Side-chain substitutions in a minibinder against a Streptomyces MarR family regulator

A tyrosine on a target helix marks this site, with an arginine about one turn before it and a histidine two turns after. The target is a MarR family winged helix-turn-helix transcriptional regulator from Streptomyces, and the binder is a helical protein of 77 residues. Nothing here is measured: all structures and binding effects are computational predictions.

Target sequence: MADLPECPSMSADGLLPTELRAWMVLLAATGAVEQQVRAVVKERLDVSHDEFLVLCLLAEVPEGLRMTRIAEHLGRPKTRLTYQIACLQHAGLVTRKSVCGDKRGVEVALTDKARRLLTEVSEPLSETVVQALGRIMGPTQREAMRALLPDVAEPSDAE

Starting binder: HHGKFITYEEALEAIEEFAEENPEFGFSEEDIEFFADFFANRFDSKDELIEFLQELIDFGSEDSVELAEHFIKFLEQ

In silico complex, binder last:
Amino acid sequence: MADLPECPSMSADGLLPTELRAWMVLLAATGAVEQQVRAVVKERLDVSHDEFLVLCLLAEVPEGLRMTRIAEHLGRPKTRLTYQIACLQHAGLVTRKSVCGDKRGVEVALTDKARRLLTEVSEPLSETVVQALGRIMGPTQREAMRALLPDVAEPSDAE
Amino acid sequence: HHGKFITYEEALEAIEEFAEENPEFGFSEEDIEFFADFFANRFDSKDELIEFLQELIDFGSEDSVELAEHFIKFLEQ
């Protein structure tokens, strides 16, 4: 986005404020992606979309993450997350290790099985995401969205 | 079928009822779908599910332990 307004205001060009319209586009895009990705990950990994997001997060941190950090990153209730992790472990996709002397110190990491499965689905998933976004966004909008990666770690403000 | 524990549709109805009776757990629609699938599709038998829940109680956080205890009570009715 080359020309973001400094302060959001009611749009003079339409009925809805720019920020609300942007939110509606993002909401539609996330829904379209999730709908298509859900089918692929269920078929190929036998996991829910929410479980898949846990696997994706753990793929970024090979050494593993504490349960509390996973809950924070995903904005997910700890109780549901505990069950989701337990199911993933039952399926052989993650391991859990207690930190000696600290029950709260449970760390979760991907198994080799999960890493192989994620690698195998990468191309089908990429194709799925591109197709789903293409129904909602044109090339310029998709490029703007791609510019947000890896801005969580890269932008000068770091957010 | 005693060898067949529960269908997904039966699990949905059960989890919806559970959520209404236990509103303190704050189940969203996503939670209901997750727990229905958890009951229906992750285990070969009711006994296996109960054993899994017992393991969660043995190592779990306070919130997950309380829910697991309520689930076991619900399943043993």

The tyrosine is target Y83, flanked by R80 and H90. Each mutant is built on the current lead, initially the starting binder, and compared with it. Substituted residues belong to the binder, and the residues they touch belong to the target.

The first mutant combines D31→S, R42→Y and F52→L. D31 forms a salt bridge with R80, R42 forms one with target E51, and F52 lies against A86 and H90. By the model's reckoning, the mutant binds far more weakly. It has no reliable pose, plausibly because both charge pairs are removed together.

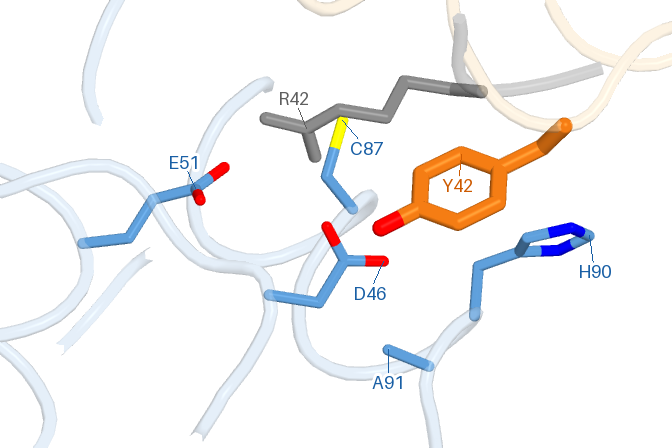
R42→Y near target E51, C87 and H90, with the old side chain gray, the new one orange and target residues blue. Throughout, dashed lines are the polar contacts of just the one model drawn; the text counts only contacts that most of the models share.

D31→Q and R42→N alter the same salt-bridging residues, alongside D63→N at a position that grazes T79. This set is predicted to underperform the lead by a wide margin. Its placement is uncertain, suggesting that neutral amides cannot stand in for these charges.

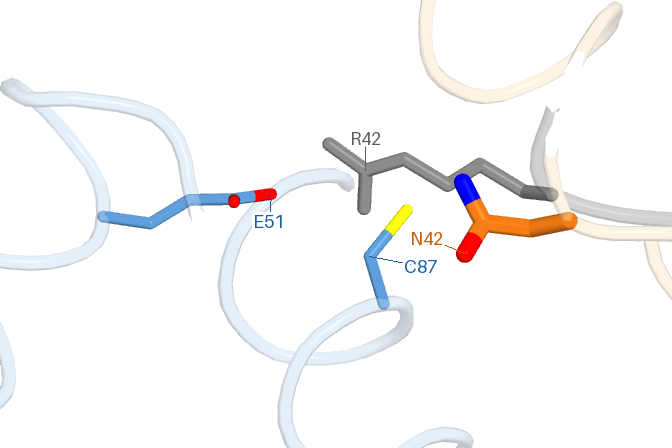
R42→N with target E51 and C87.

F43→I changes a loop residue that brushes H90, and L67→D changes a leucine resting on Y83. The predicted hold on the target loosens greatly. No dependable pose emerges, perhaps because a carboxylate is costly to bury beside the tyrosine ring.

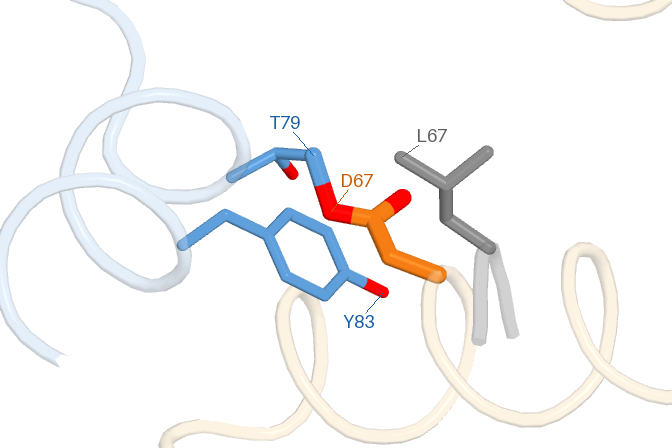
L67→D with target T79 and Y83.

Y8→E and E20→D lie in the binder's first helix, where neither original residue steadily touches the target. Of the two designs, the better predicted binder is the mutant, which becomes the current lead. The new residues also lack steady contacts, so any effect is presumably indirect. Binder F35 gains T79 and R80 and binder F39 gains Y83, while binder F34 and F71 leave Y83.

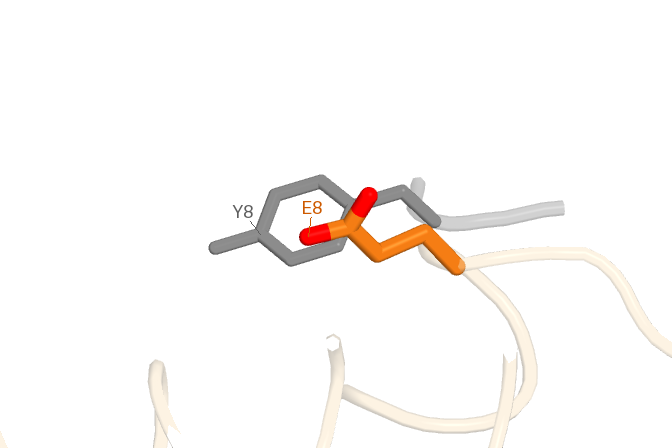
Y8→E, with no target residue close enough to draw.

F35→M replaces a ring touching T79, R80 and Y83, and G60→A alters a loop residue with no stable contact. The model rates this mutant a weaker binder. The pose shifts, M35 retains only Y83, and A60 skims T82. A flexible methionine may cover this patch less well than a flat ring.

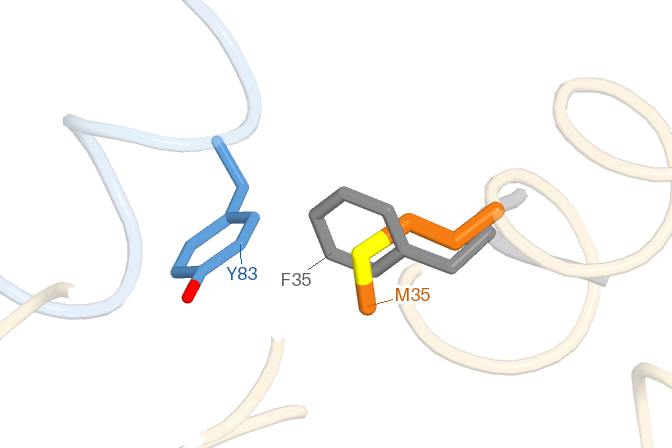
F35→M with target Y83.

S64→H and L67→E both border Y83: S64 touches T82 and has a backbone hydrogen bond with Y83, while L67 sits against the tyrosine. The pair falls far behind the lead in predicted binding. The model cannot place it reliably. A charge at position 67 is again suspect, although the larger histidine could also crowd the site.

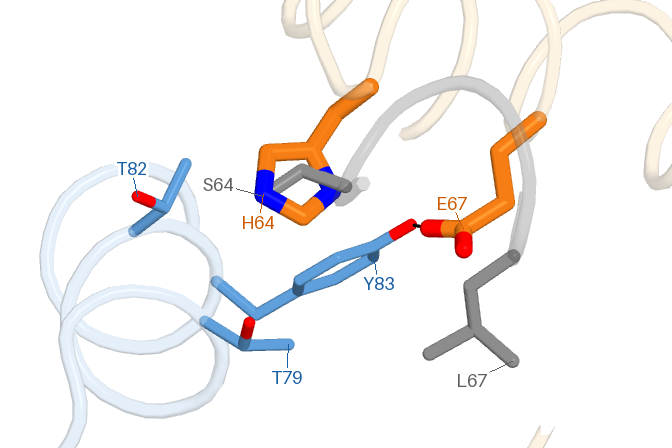
S64→H and L67→E with target T79, T82 and Y83.

F35→I and L56→Y change two neighbours of Y83, with F35 also reaching T79 and R80. The modelled grip slackens sharply, and no clear pose remains. Exchanging a ring for a branched chain on one side, and the reverse on another, probably spoils the fit around the tyrosine.

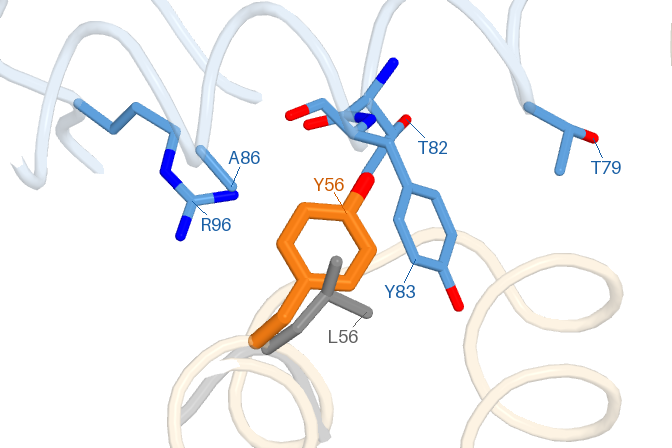
L56→Y with target T82, Y83 and A86.

F27→M, F52→M and S64→D come next. F27 touches T79, F52 touches Y83, A86 and C87, and S64 meets T82 and Y83. Between lead and mutant, the computation favors the mutant, and all three substitutions are carried forward. M27 has no steady contact, M52 lies on A86 and H90, and D64 hydrogen-bonds to T79 and T82. Threonine hydroxyls are good partners for a carboxylate, which may explain the gain, but no substitution is tested alone.

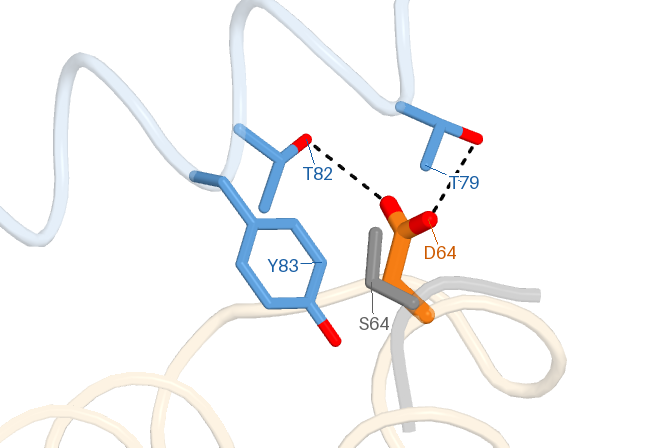
S64→D with target T79, T82 and Y83.

F34→H, F59→L and A68→R span three binder helices. F34 contacts R80, Y83 and Q84, F59 covers I85, A86 and R96, and A68 has a backbone hydrogen bond with Y83. The model judges the mutant a much weaker binder and finds no settled pose. Reduced nonpolar cover or a bulky arginine near Y83 could be responsible.

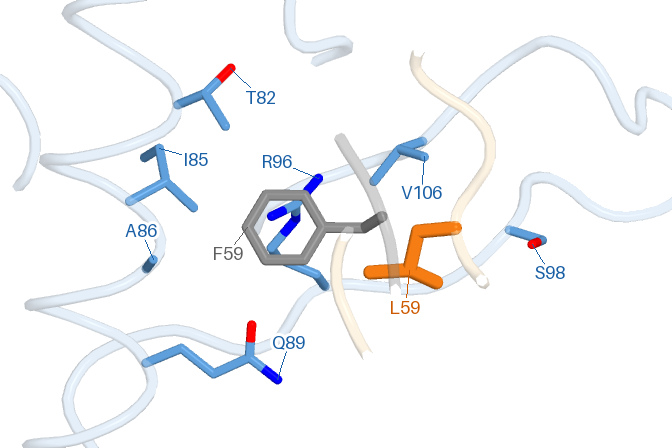
F59→L with target I85, A86 and R96.

R42→M removes an arginine that now bridges to target D46 and E51, and L53→M replaces a contact with Y83. In prediction, this set trails the lead badly. The binder docks differently, with M42 only grazing T82 and M53 making no steady contact. Methionine offers length without charge, so the loop probably loses its anchor.

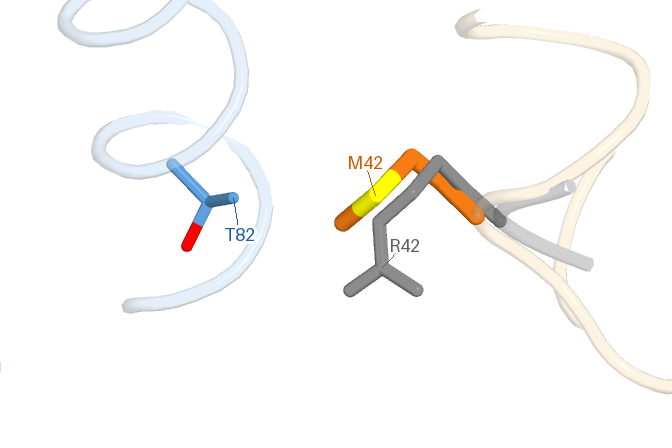
R42→M with target T82.

F35→Y adds a hydroxyl to a ring against Y83, and E48→N shortens a residue that rests on and hydrogen-bonds to H90. The computed hold loosens. Y35 still meets Y83, and N48 keeps the hydrogen bond but not the packing. That lost contact, or a poorly accommodated hydroxyl, may account for the decline.

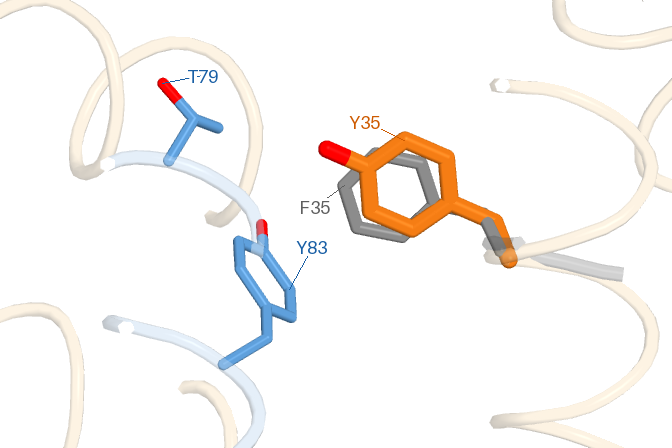
F35→Y with target T79 and Y83.

M52→Q changes a residue on A86 and H90, and E55→G removes a hydrogen-bond partner of H90. Of the two designs, the lead is by far the better predicted binder. Q52 keeps only H90, G55 has no steady contact, and binder R42 loses D46. Glutamine likely suits the nonpolar A86 poorly, and glycine may also destabilize the helix.

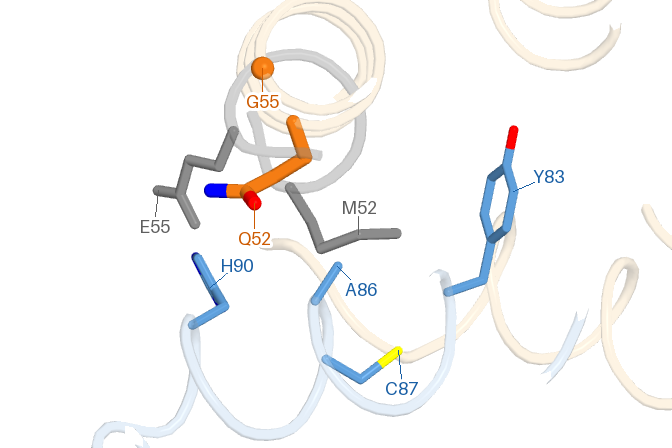
M52→Q and E55→G with target A86, C87 and H90.

F59→W enlarges the ring over I85, A86 and R96, and F71→L shrinks a residue touching Y83. By the model's estimate the mutant binds more strongly, and it becomes the current lead. W59 keeps the earlier contacts and adds T82, whereas L71 has no steady contact. The broader indole plausibly covers this surface better, though the two substitutions are not separated.

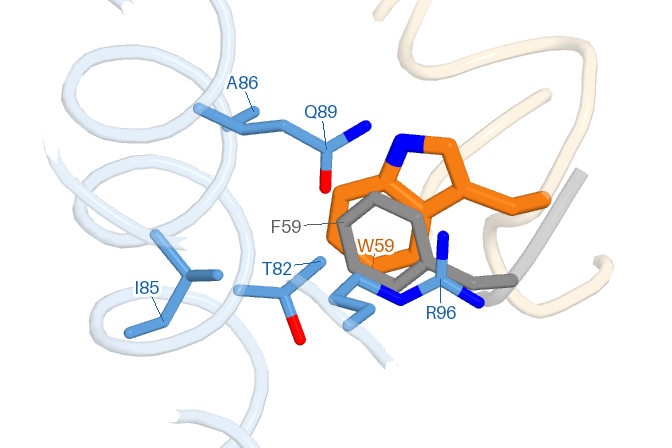
F59→W with target T82, I85, A86 and R96.

E55→F replaces a partner of H90, and D64→N neutralizes a residue meeting T82 and Y83. The pair is expected to underperform the lead severely. F55 touches Q89 instead of H90, and binder R42 loses its hydrogen bond to the D46 backbone. N64 keeps its neighbours and hydrogen-bonds to T82, so position 55 is the likelier cause.

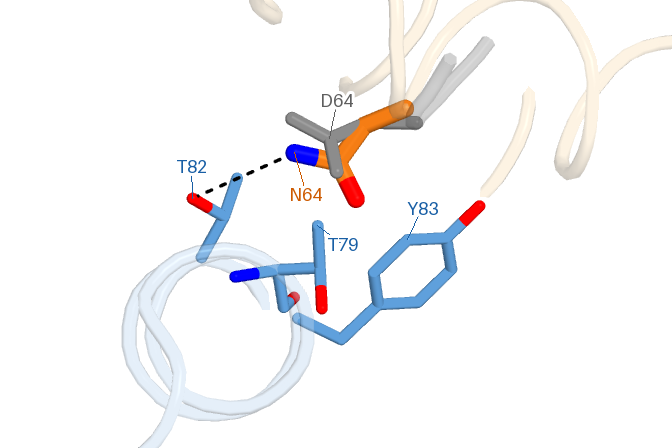
D64→N with target T79, T82 and Y83.

R42→Y removes the salt bridge to target E51, and W59→L removes the ring spanning T82, I85, A86 and R96. The predicted hold weakens drastically, leaving no trustworthy pose. Both substitutions have appeared in earlier weak mutants, consistent with a need for charge at 42, a ring at 59, or both.

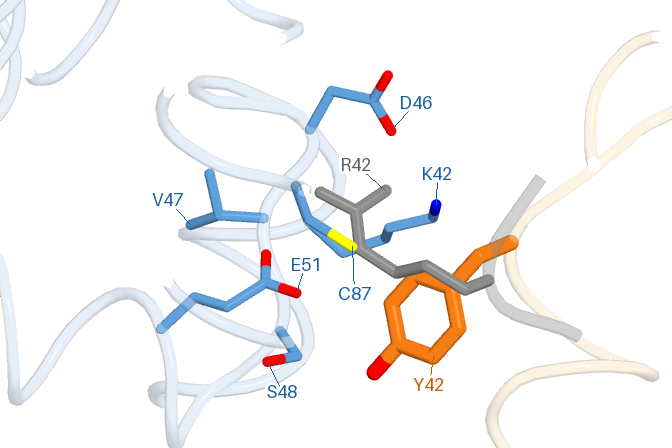
R42→Y with target K42, D46, E51 and C87.

E30→L replaces a salt-bridge partner of R80, and L56→I reshapes a residue on Y83 and A86. The lead is the better modelled binder of the two. L30 only brushes R80, while I56 keeps both neighbours. The missing charge pair is a likely cause, although binder R42 also loses contacts.

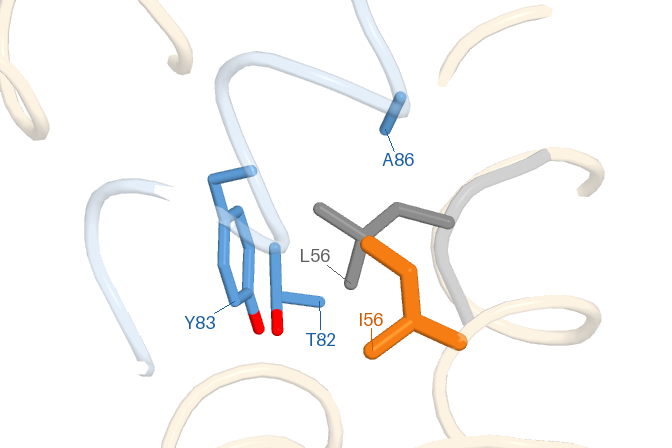
L56→I with target T82, Y83 and A86.

E55→P again changes the partner of H90, together with D64→N beside T82 and Y83. The model predicts much weaker binding. P55 leaves H90 and merely skims R96, while N64 stays well engaged. Proline may distort the helix as well as forfeiting the hydrogen bond, though a cost from neutralizing D64 cannot be excluded.

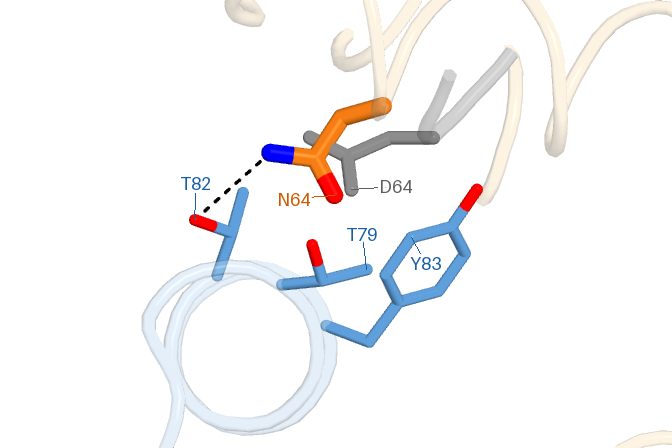
D64→N with target T79, T82 and Y83.

The best design overall carries Y8→E, E20→D, F27→M, F52→M, S64→D, F59→W and F71→L. It has a confidently modelled interface and is predicted to bind far better than the starting binder.

Final binder: HHGKFITEEEALEAIEEFADENPEFGMSEEDIEFFADFFANRFDSKDELIEMLQELIDWGSEDDVELAEHLIKFLEQ

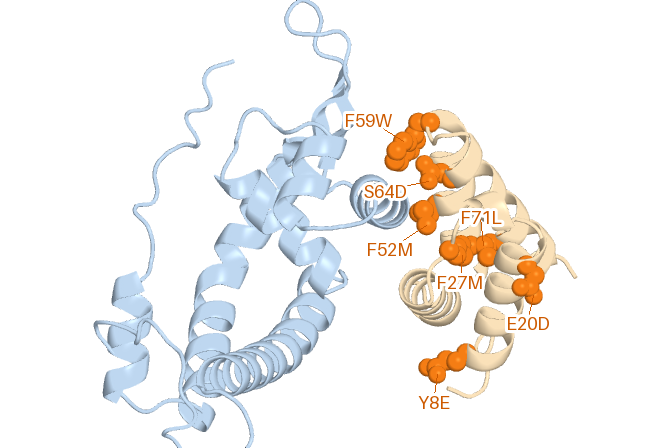
The final complex, with the target pale blue, the binder pale orange and side chains that differ from the start as orange spheres.

The predictions favor a nonpolar enclosure for target Y83, formed by binder F35, F38, L53, L56 and L67. Next to it, they favor methionine at binder position 52 over target A86 and C87, and a broad aromatic at 59 across target T82, I85, A86 and R96. Polar contacts surround this core: binder E30 and D31 pair with target R80, binder R42 with target E51, and binder E48 and E55 with target H90. Binder position 64 suits a small polar residue beside target T82, with aspartate in the best design.

The predictions disfavor mutants that put an acid at binder position 67, remove the charge at 30, 31, 42 or 55, replace F35, or shrink 59 to leucine. Because every mutant carries several substitutions, each of these preferences remains an inference.